The target was a bacterial BolA family transcriptional regulator, with this sequence: MSLQEERIIQIRRRLTEVFCPESLTVLDESDHHIDHVNTTKGEKGHFFVCIVAKAFENKNLVDCHRMVYSALCDFMKSDIHALRIQAKSS

The starting design was a minibinder of 86 residues: MSYEEIAEKIKSMNITPENIKEVLEEIRRLLREEVSSRRQKRAIDELIEDGAEFEAQKARENPEINPKSAVLALFESIVSILERLA

The site on the target had a helical side, with L61, V62, H65, R66, Y69 and M76, and a strand side, with H46, A82 through Q86, and K88. Loops contributed K44, I80 and H81. The binder faced this surface with its third and fourth helices and the loop between them.

Each mutant was made from the best design so far, which we'll call the template, and compared with it. All structures and outcomes came from structure prediction, not from lab measurements.

## Mutant 1: I65->G

We began in the binder's connecting loop with I65->G, and the modelled interaction got much stronger. The isoleucine had rested against target H81, whereas the glycine made no lasting contact with the target. The contacts alone did not explain the gain, though a more flexible loop may have let the flanking helices settle better. This mutant became the template.

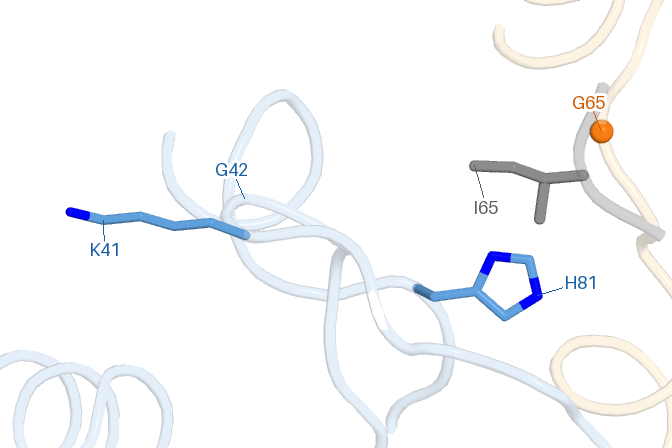
Binder change I65->G, with the old side chain in gray, the new residue in orange, and target K41, G42 and H81 in blue. These views use one predicted model apiece and draw its polar contacts as dashes; the description keeps to bonds found in a majority of the models.

## Mutant 2: E76->G and S77->Q

Next came E76->G and S77->Q, neighbors in the binder's fourth helix. Predicted binding was greatly reduced. Binder E76 had formed a salt bridge with target R84, and binder S77 a hydrogen bond to the backbone of target I85. Now the binder could not be placed reliably. Glutamine may have been too long for the serine's spot, but this pair could not separate the two effects.

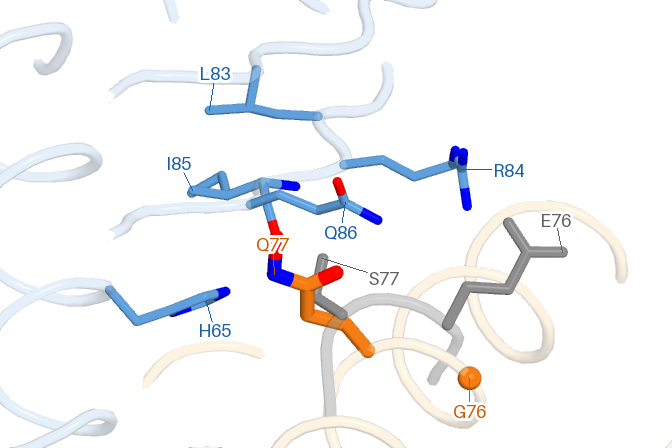
Binder changes S77->Q and E76->G, with target H65, R84 and I85.

## Mutant 3: E61->R and I81->L

With E61->R in the binder's third helix and I81->L in its fourth, the modelled interaction got far weaker. Binder E61 had no regular partner on the target, while I81 had lain against target L61 and H65. The mutant's docking was uncertain. Leucine branches differently from isoleucine and may have fitted poorly, although the charge reversal could also have mattered.

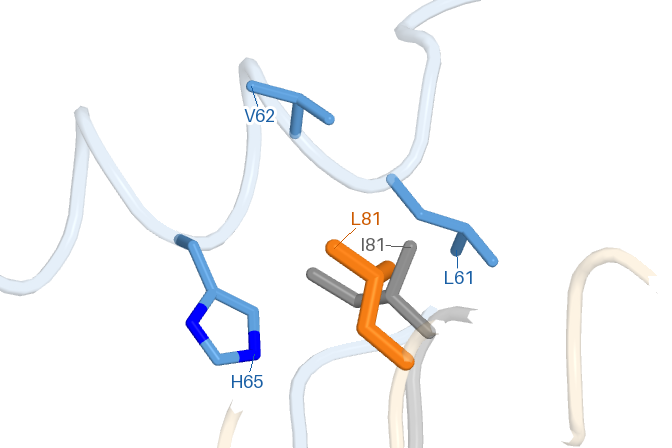
Binder change I81->L beside target L61, V62 and H65.

## Mutant 4: R38->E and R84->Q

Pairing R38->E in the binder's third helix with R84->Q in its fourth sharply reduced predicted binding. Binder R84 had leaned on target L61 and K88, and binder R38 had made no consistent contact. No trustworthy complex emerged, so there were no new contacts to explain the loss. Both changes made the binder more negative, but neither could be singled out.

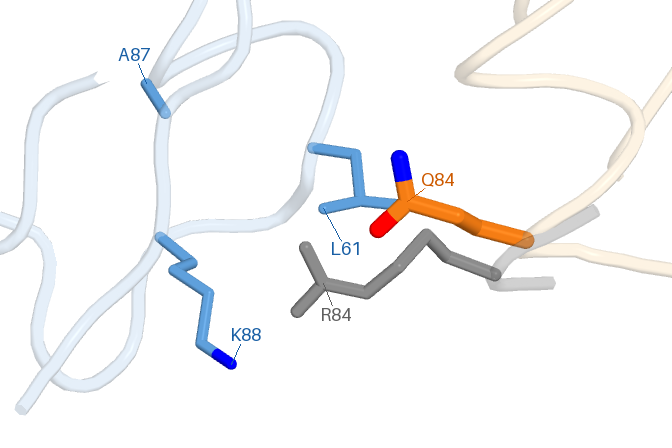
Binder change R84->Q near target L61, A87 and K88.

## Mutant 5: S69->Y

The single change S69->Y, early in the binder's fourth helix, made the modelled interaction weaker. The serine had hydrogen-bonded to target H46 and H81. The tyrosine instead reached target H33, D35 and H46, with a hydrogen bond to D35, while binder A70 lost its contact with target A82. The new contacts apparently did not make up for the old ones, and the template stayed as it was.

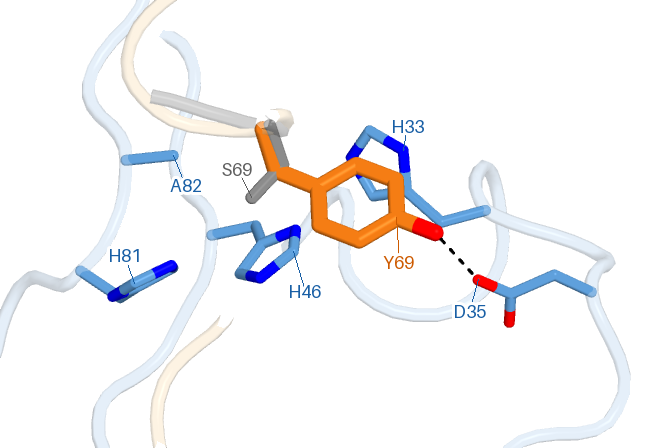
Binder change S69->Y among target H33, D35, H46, H81 and A82.

## Mutant 6: L47->R and E76->D

This mutant carried L47->R in the binder's third helix and E76->D in its fourth. Predicted binding fell a long way. Binder L47 had nestled against target V62 and H65, and E76 had paired with target R84. Afterward, the binder's position was unclear. A charged arginine probably suited the leucine's nonpolar contact badly, though the shorter acid came along with it.

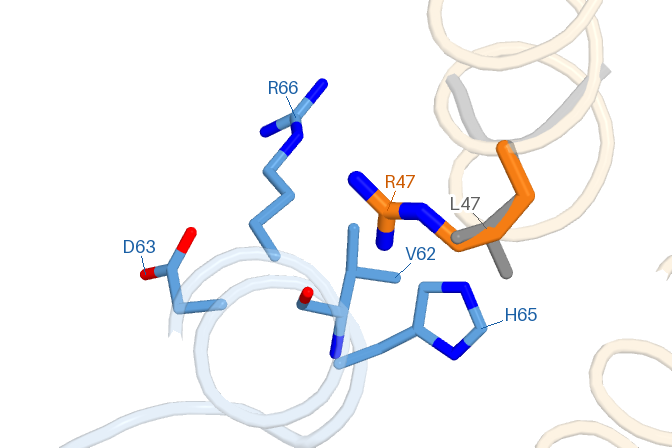
Binder change L47->R, laid onto the template's pose, with target V62, D63, H65 and R66.

## Mutant 7: S69->Y and A70->P

Here S69->Y came together with the adjacent binder change A70->P, and predicted binding improved. The tyrosine traded the serine's hydrogen bonds for packing against target H46. The proline kept the alanine's contact with target A82 and also touched target H81.

The tyrosine alone had been a setback on this same template, so the proline made the difference, by itself or through its neighbor. Proline is often tolerated near the start of a helix, and its rigid ring may have steadied this stretch. Both changes entered the template.

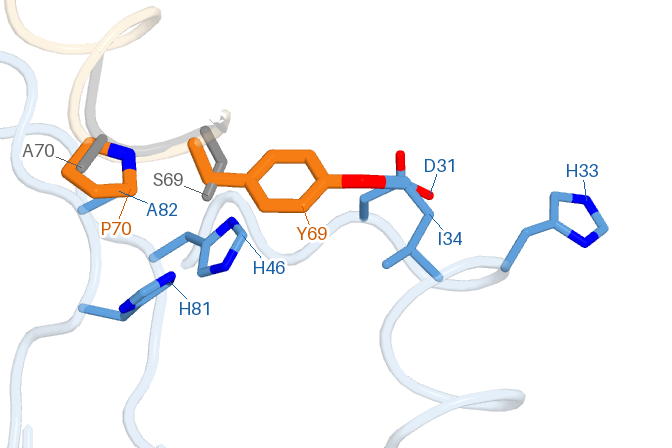
Binder changes S69->Y and A70->P, with target H33, H46, H81 and A82.

## Mutant 8: L47->A

After L47->A in the binder's third helix, the modelled interaction was much weaker. The leucine had covered target V62 and H65, and with alanine there the binder found no convincing placement. Since nothing else had changed, this pointed to a need for hydrophobic bulk that a methyl group could not supply.

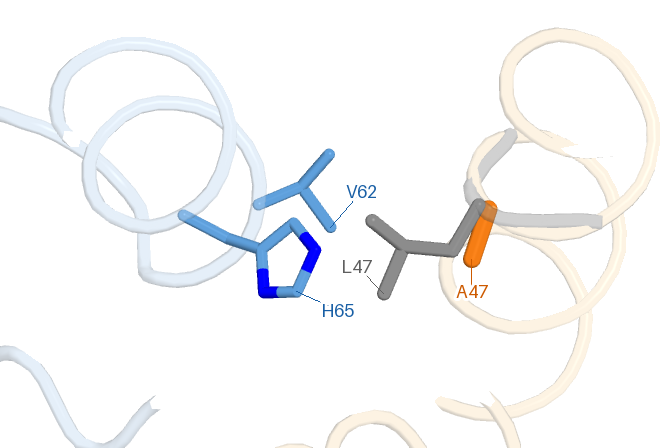
Binder change L47->A, superimposed on the template's pose, with target V62 and H65.

## Mutant 9: K58->R and R84->Q

We then had K58->R in the binder's third helix with R84->Q in its fourth. The modelled interaction got stronger. The lysine had hydrogen-bonded to the backbone of target H81. The new arginine bonded to the backbones of target M76, I80 and H81 and lay against M76, despite the nearby positive charge of target K44. Binder Y69 also gained contact with target H81.

Binder Q84 still touched target L61 but lacked the hydrogen bond its predecessor had made to the backbone of target A87. The broad, donor-rich tip of R58 was a plausible source of the gain, though it was never tested alone. Both changes were carried forward.

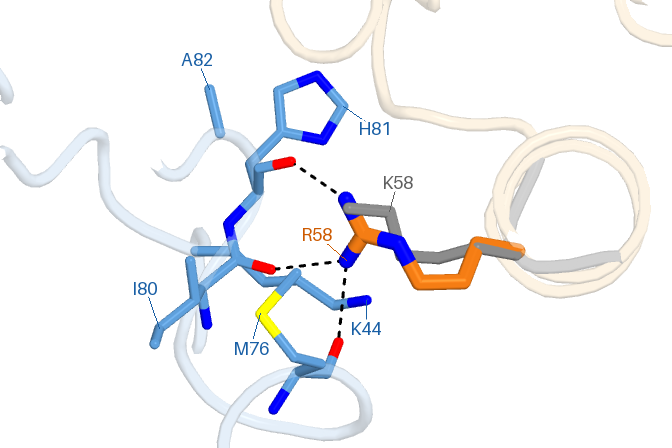
Binder change K58->R, with target K44, M76, I80 and H81.

## Mutant 10: I81->R and Q84->K

Late in the binder's fourth helix, I81->R and Q84->K together reduced predicted binding severely. Both original residues had touched target L61, and the isoleucine had also met target H65. The prediction offered no dependable arrangement for the mutant. Placing charges around a hydrophobic leucine was probably costly, although each change's share was unknown.

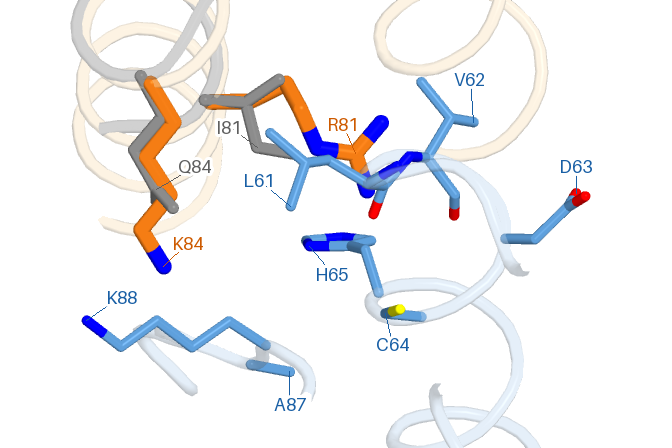
Binder changes I81->R and Q84->K, laid onto the template's pose, with target L61, H65 and K88.

## Mutant 11: N62->D and E76->G

Combining N62->D in the binder's loop with E76->G in its fourth helix left predicted binding essentially unchanged. The asparagine had only grazed target K44 and H81, and the aspartate formed a salt bridge with K44. Meanwhile, the glycine gave up the bridge to target R84 and hardly reached it. Either the effects cancelled or both were small. The template was kept.

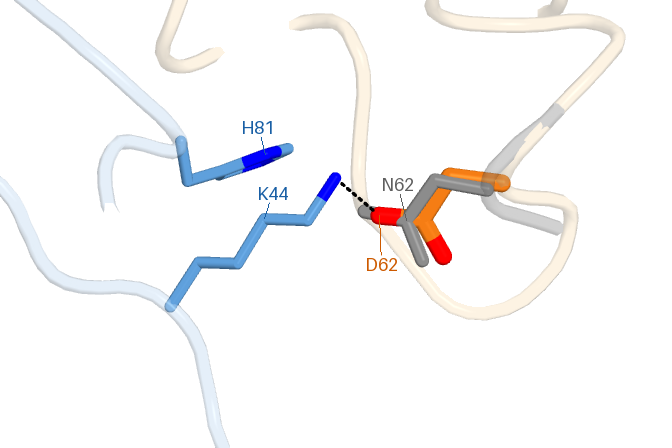
Binder change N62->D near target K44 and H81.

## Mutant 12: D50->Y and F54->M

When the binder's third helix took D50->Y and F54->M, the modelled interaction got weaker. The tyrosine lay against target R66 and Y69, replacing the aspartate's salt bridge to R66, and binder E46 lost its bridge to that arginine too. The methionine kept the phenylalanine's contact with target Y69 but not with target M76. A new contact between binder S80 and target Q86 seemed too little to offset these losses.

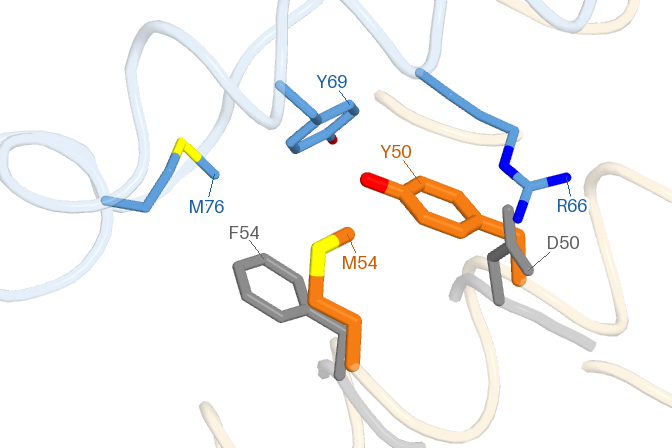
Binder changes D50->Y and F54->M facing target R66, Y69 and M76.

## Mutant 13: E55->F and E76->N

The changes here were E55->F in the binder's third helix and E76->N in its fourth. They brought a large reduction in predicted binding. Binder E55 had only brushed target Y69 in the template, while E76 had bridged to target R84. The mutant complex was too uncertain to read, leaving the cause unresolved.

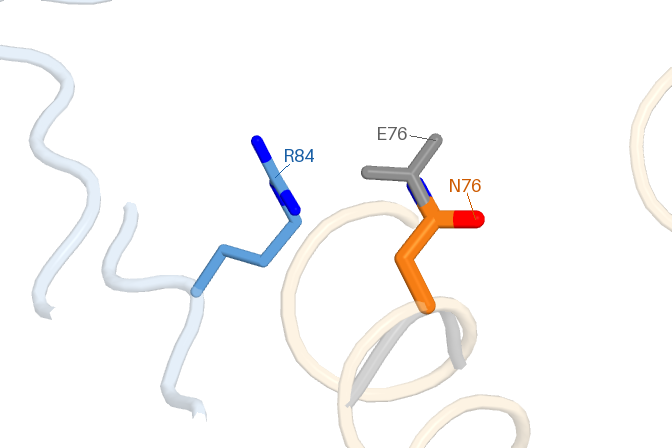
Binder change E76->N, overlaid on the template's pose, with target R84.

## Mutant 14: E55->I and I81->V

With the binder changes E55->I and I81->V, the modelled interaction became far weaker. Position 55 lost its faint contact with target Y69. At position 81, the shorter valine still met target L61 but no longer reached target H65. Binder Y69 also exchanged target H81 for H33. Looser packing against the target's helix may have contributed, as may the loss of the glutamate.

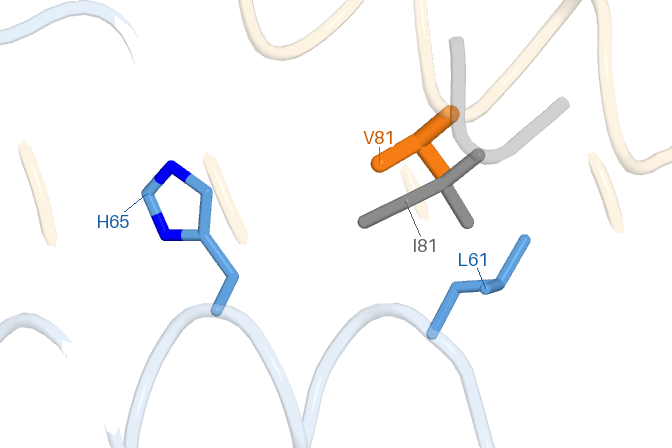
Binder change I81->V beside target L61 and H65.

## Mutant 15: E76->G

Then E76->G was made alone in the binder, and predicted binding stayed about the same. The glutamate's packing and salt bridge with target R84 gave way to a marginal touch, so that bridge appeared dispensable in this template. In hindsight, this cast suspicion on S77->Q in mutant 2, although that template had been different. The glycine was not adopted.

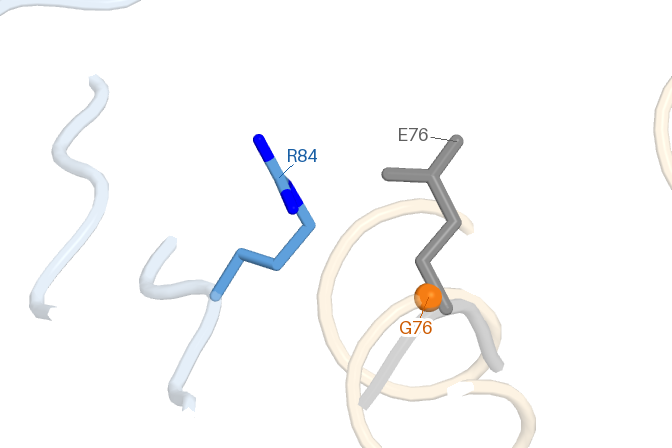
Binder change E76->G opposite target R84.

## Mutant 16: D50->Y and P70->Q

This time D50->Y was paired with P70->Q in the binder. Predicted binding was heavily reduced. The tyrosine rested on target R66, and again the salt bridges from binder positions 46 and 50 disappeared. The glutamine touched target H81, as the proline had.

Elsewhere, binder E55, N62 and S80 gained contacts with target Y69, K44 and Q86, respectively, and binder R58 no longer sat close to target K44. Lost charge pairing and lost proline rigidity may have outweighed all that.

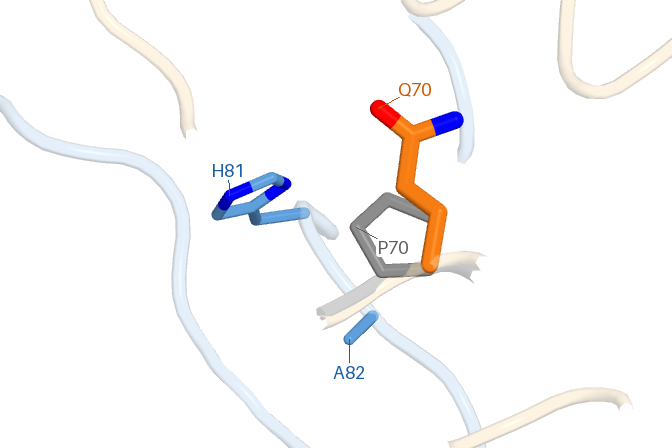
Binder change P70->Q, with target H81 and A82.

## Mutant 17: N62->D

On its own, the binder loop change N62->D left the modelled interaction about as strong as before. Glancing contacts with target K44 and H81 gave way to a salt bridge with K44, and binder Y69 picked up target H33. Salt bridges open to water often contribute little, which may have been the case here. The template did not change.

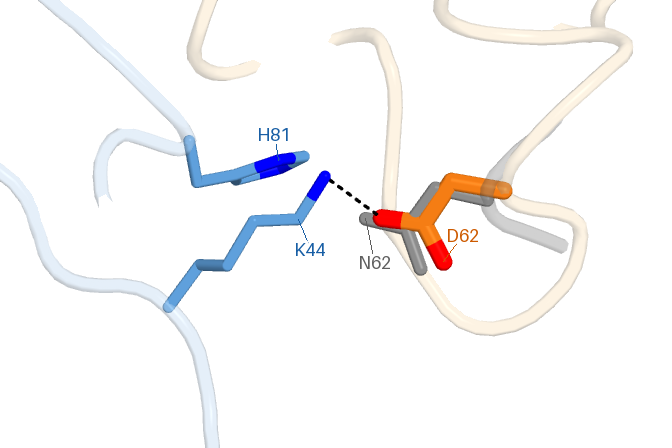
Binder change N62->D alongside target K44 and H81.

## The design and its target

The best design overall was mutant 9, which carried K58->R, I65->G, S69->Y, A70->P and R84->Q. Its predicted binding was greatly improved over the start, and its interface was modelled with confidence.

Its sequence was: MSYEEIAEKIKSMNITPENIKEVLEEIRRLLREEVSSRRQKRAIDELIEDGAEFEAQRARENPEGNPKYPVLALFESIVSILEQLA

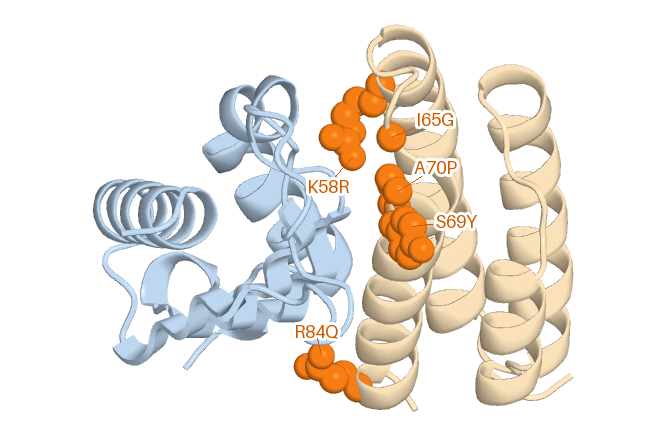
The whole final complex, with the target in pale blue, the binder in pale orange, and side chains that differ from the start as orange spheres.

So what did this target want from a binder? On its helical side, the predictions favored well-fitted hydrophobic residues: binder L47 against target V62 and H65, binder I81 against target L61 and H65, and binder F54 against target Y69 and M76. They also favored acids at binder positions 46 and 50, facing target R66. The evidence was cleanest for L47, the only one of these changed alone.

Around target H81, they favored a binder with arginine at 58 to reach the target backbone, glycine at 65, and proline at 70, with tyrosine at 69 accepted only beside that proline. Along the target's strand, a small hydrogen-bonding residue like binder S77 seemed preferred, and glutamine sufficed at binder position 84. Salt bridges from binder positions 62 and 76 made little difference.

The predictions argued against shrinking binder L47 and, more tentatively because the changes came in pairs, against putting a charge there, replacing binder I81 or E55, or trading the acid at position 50 for an aromatic ring.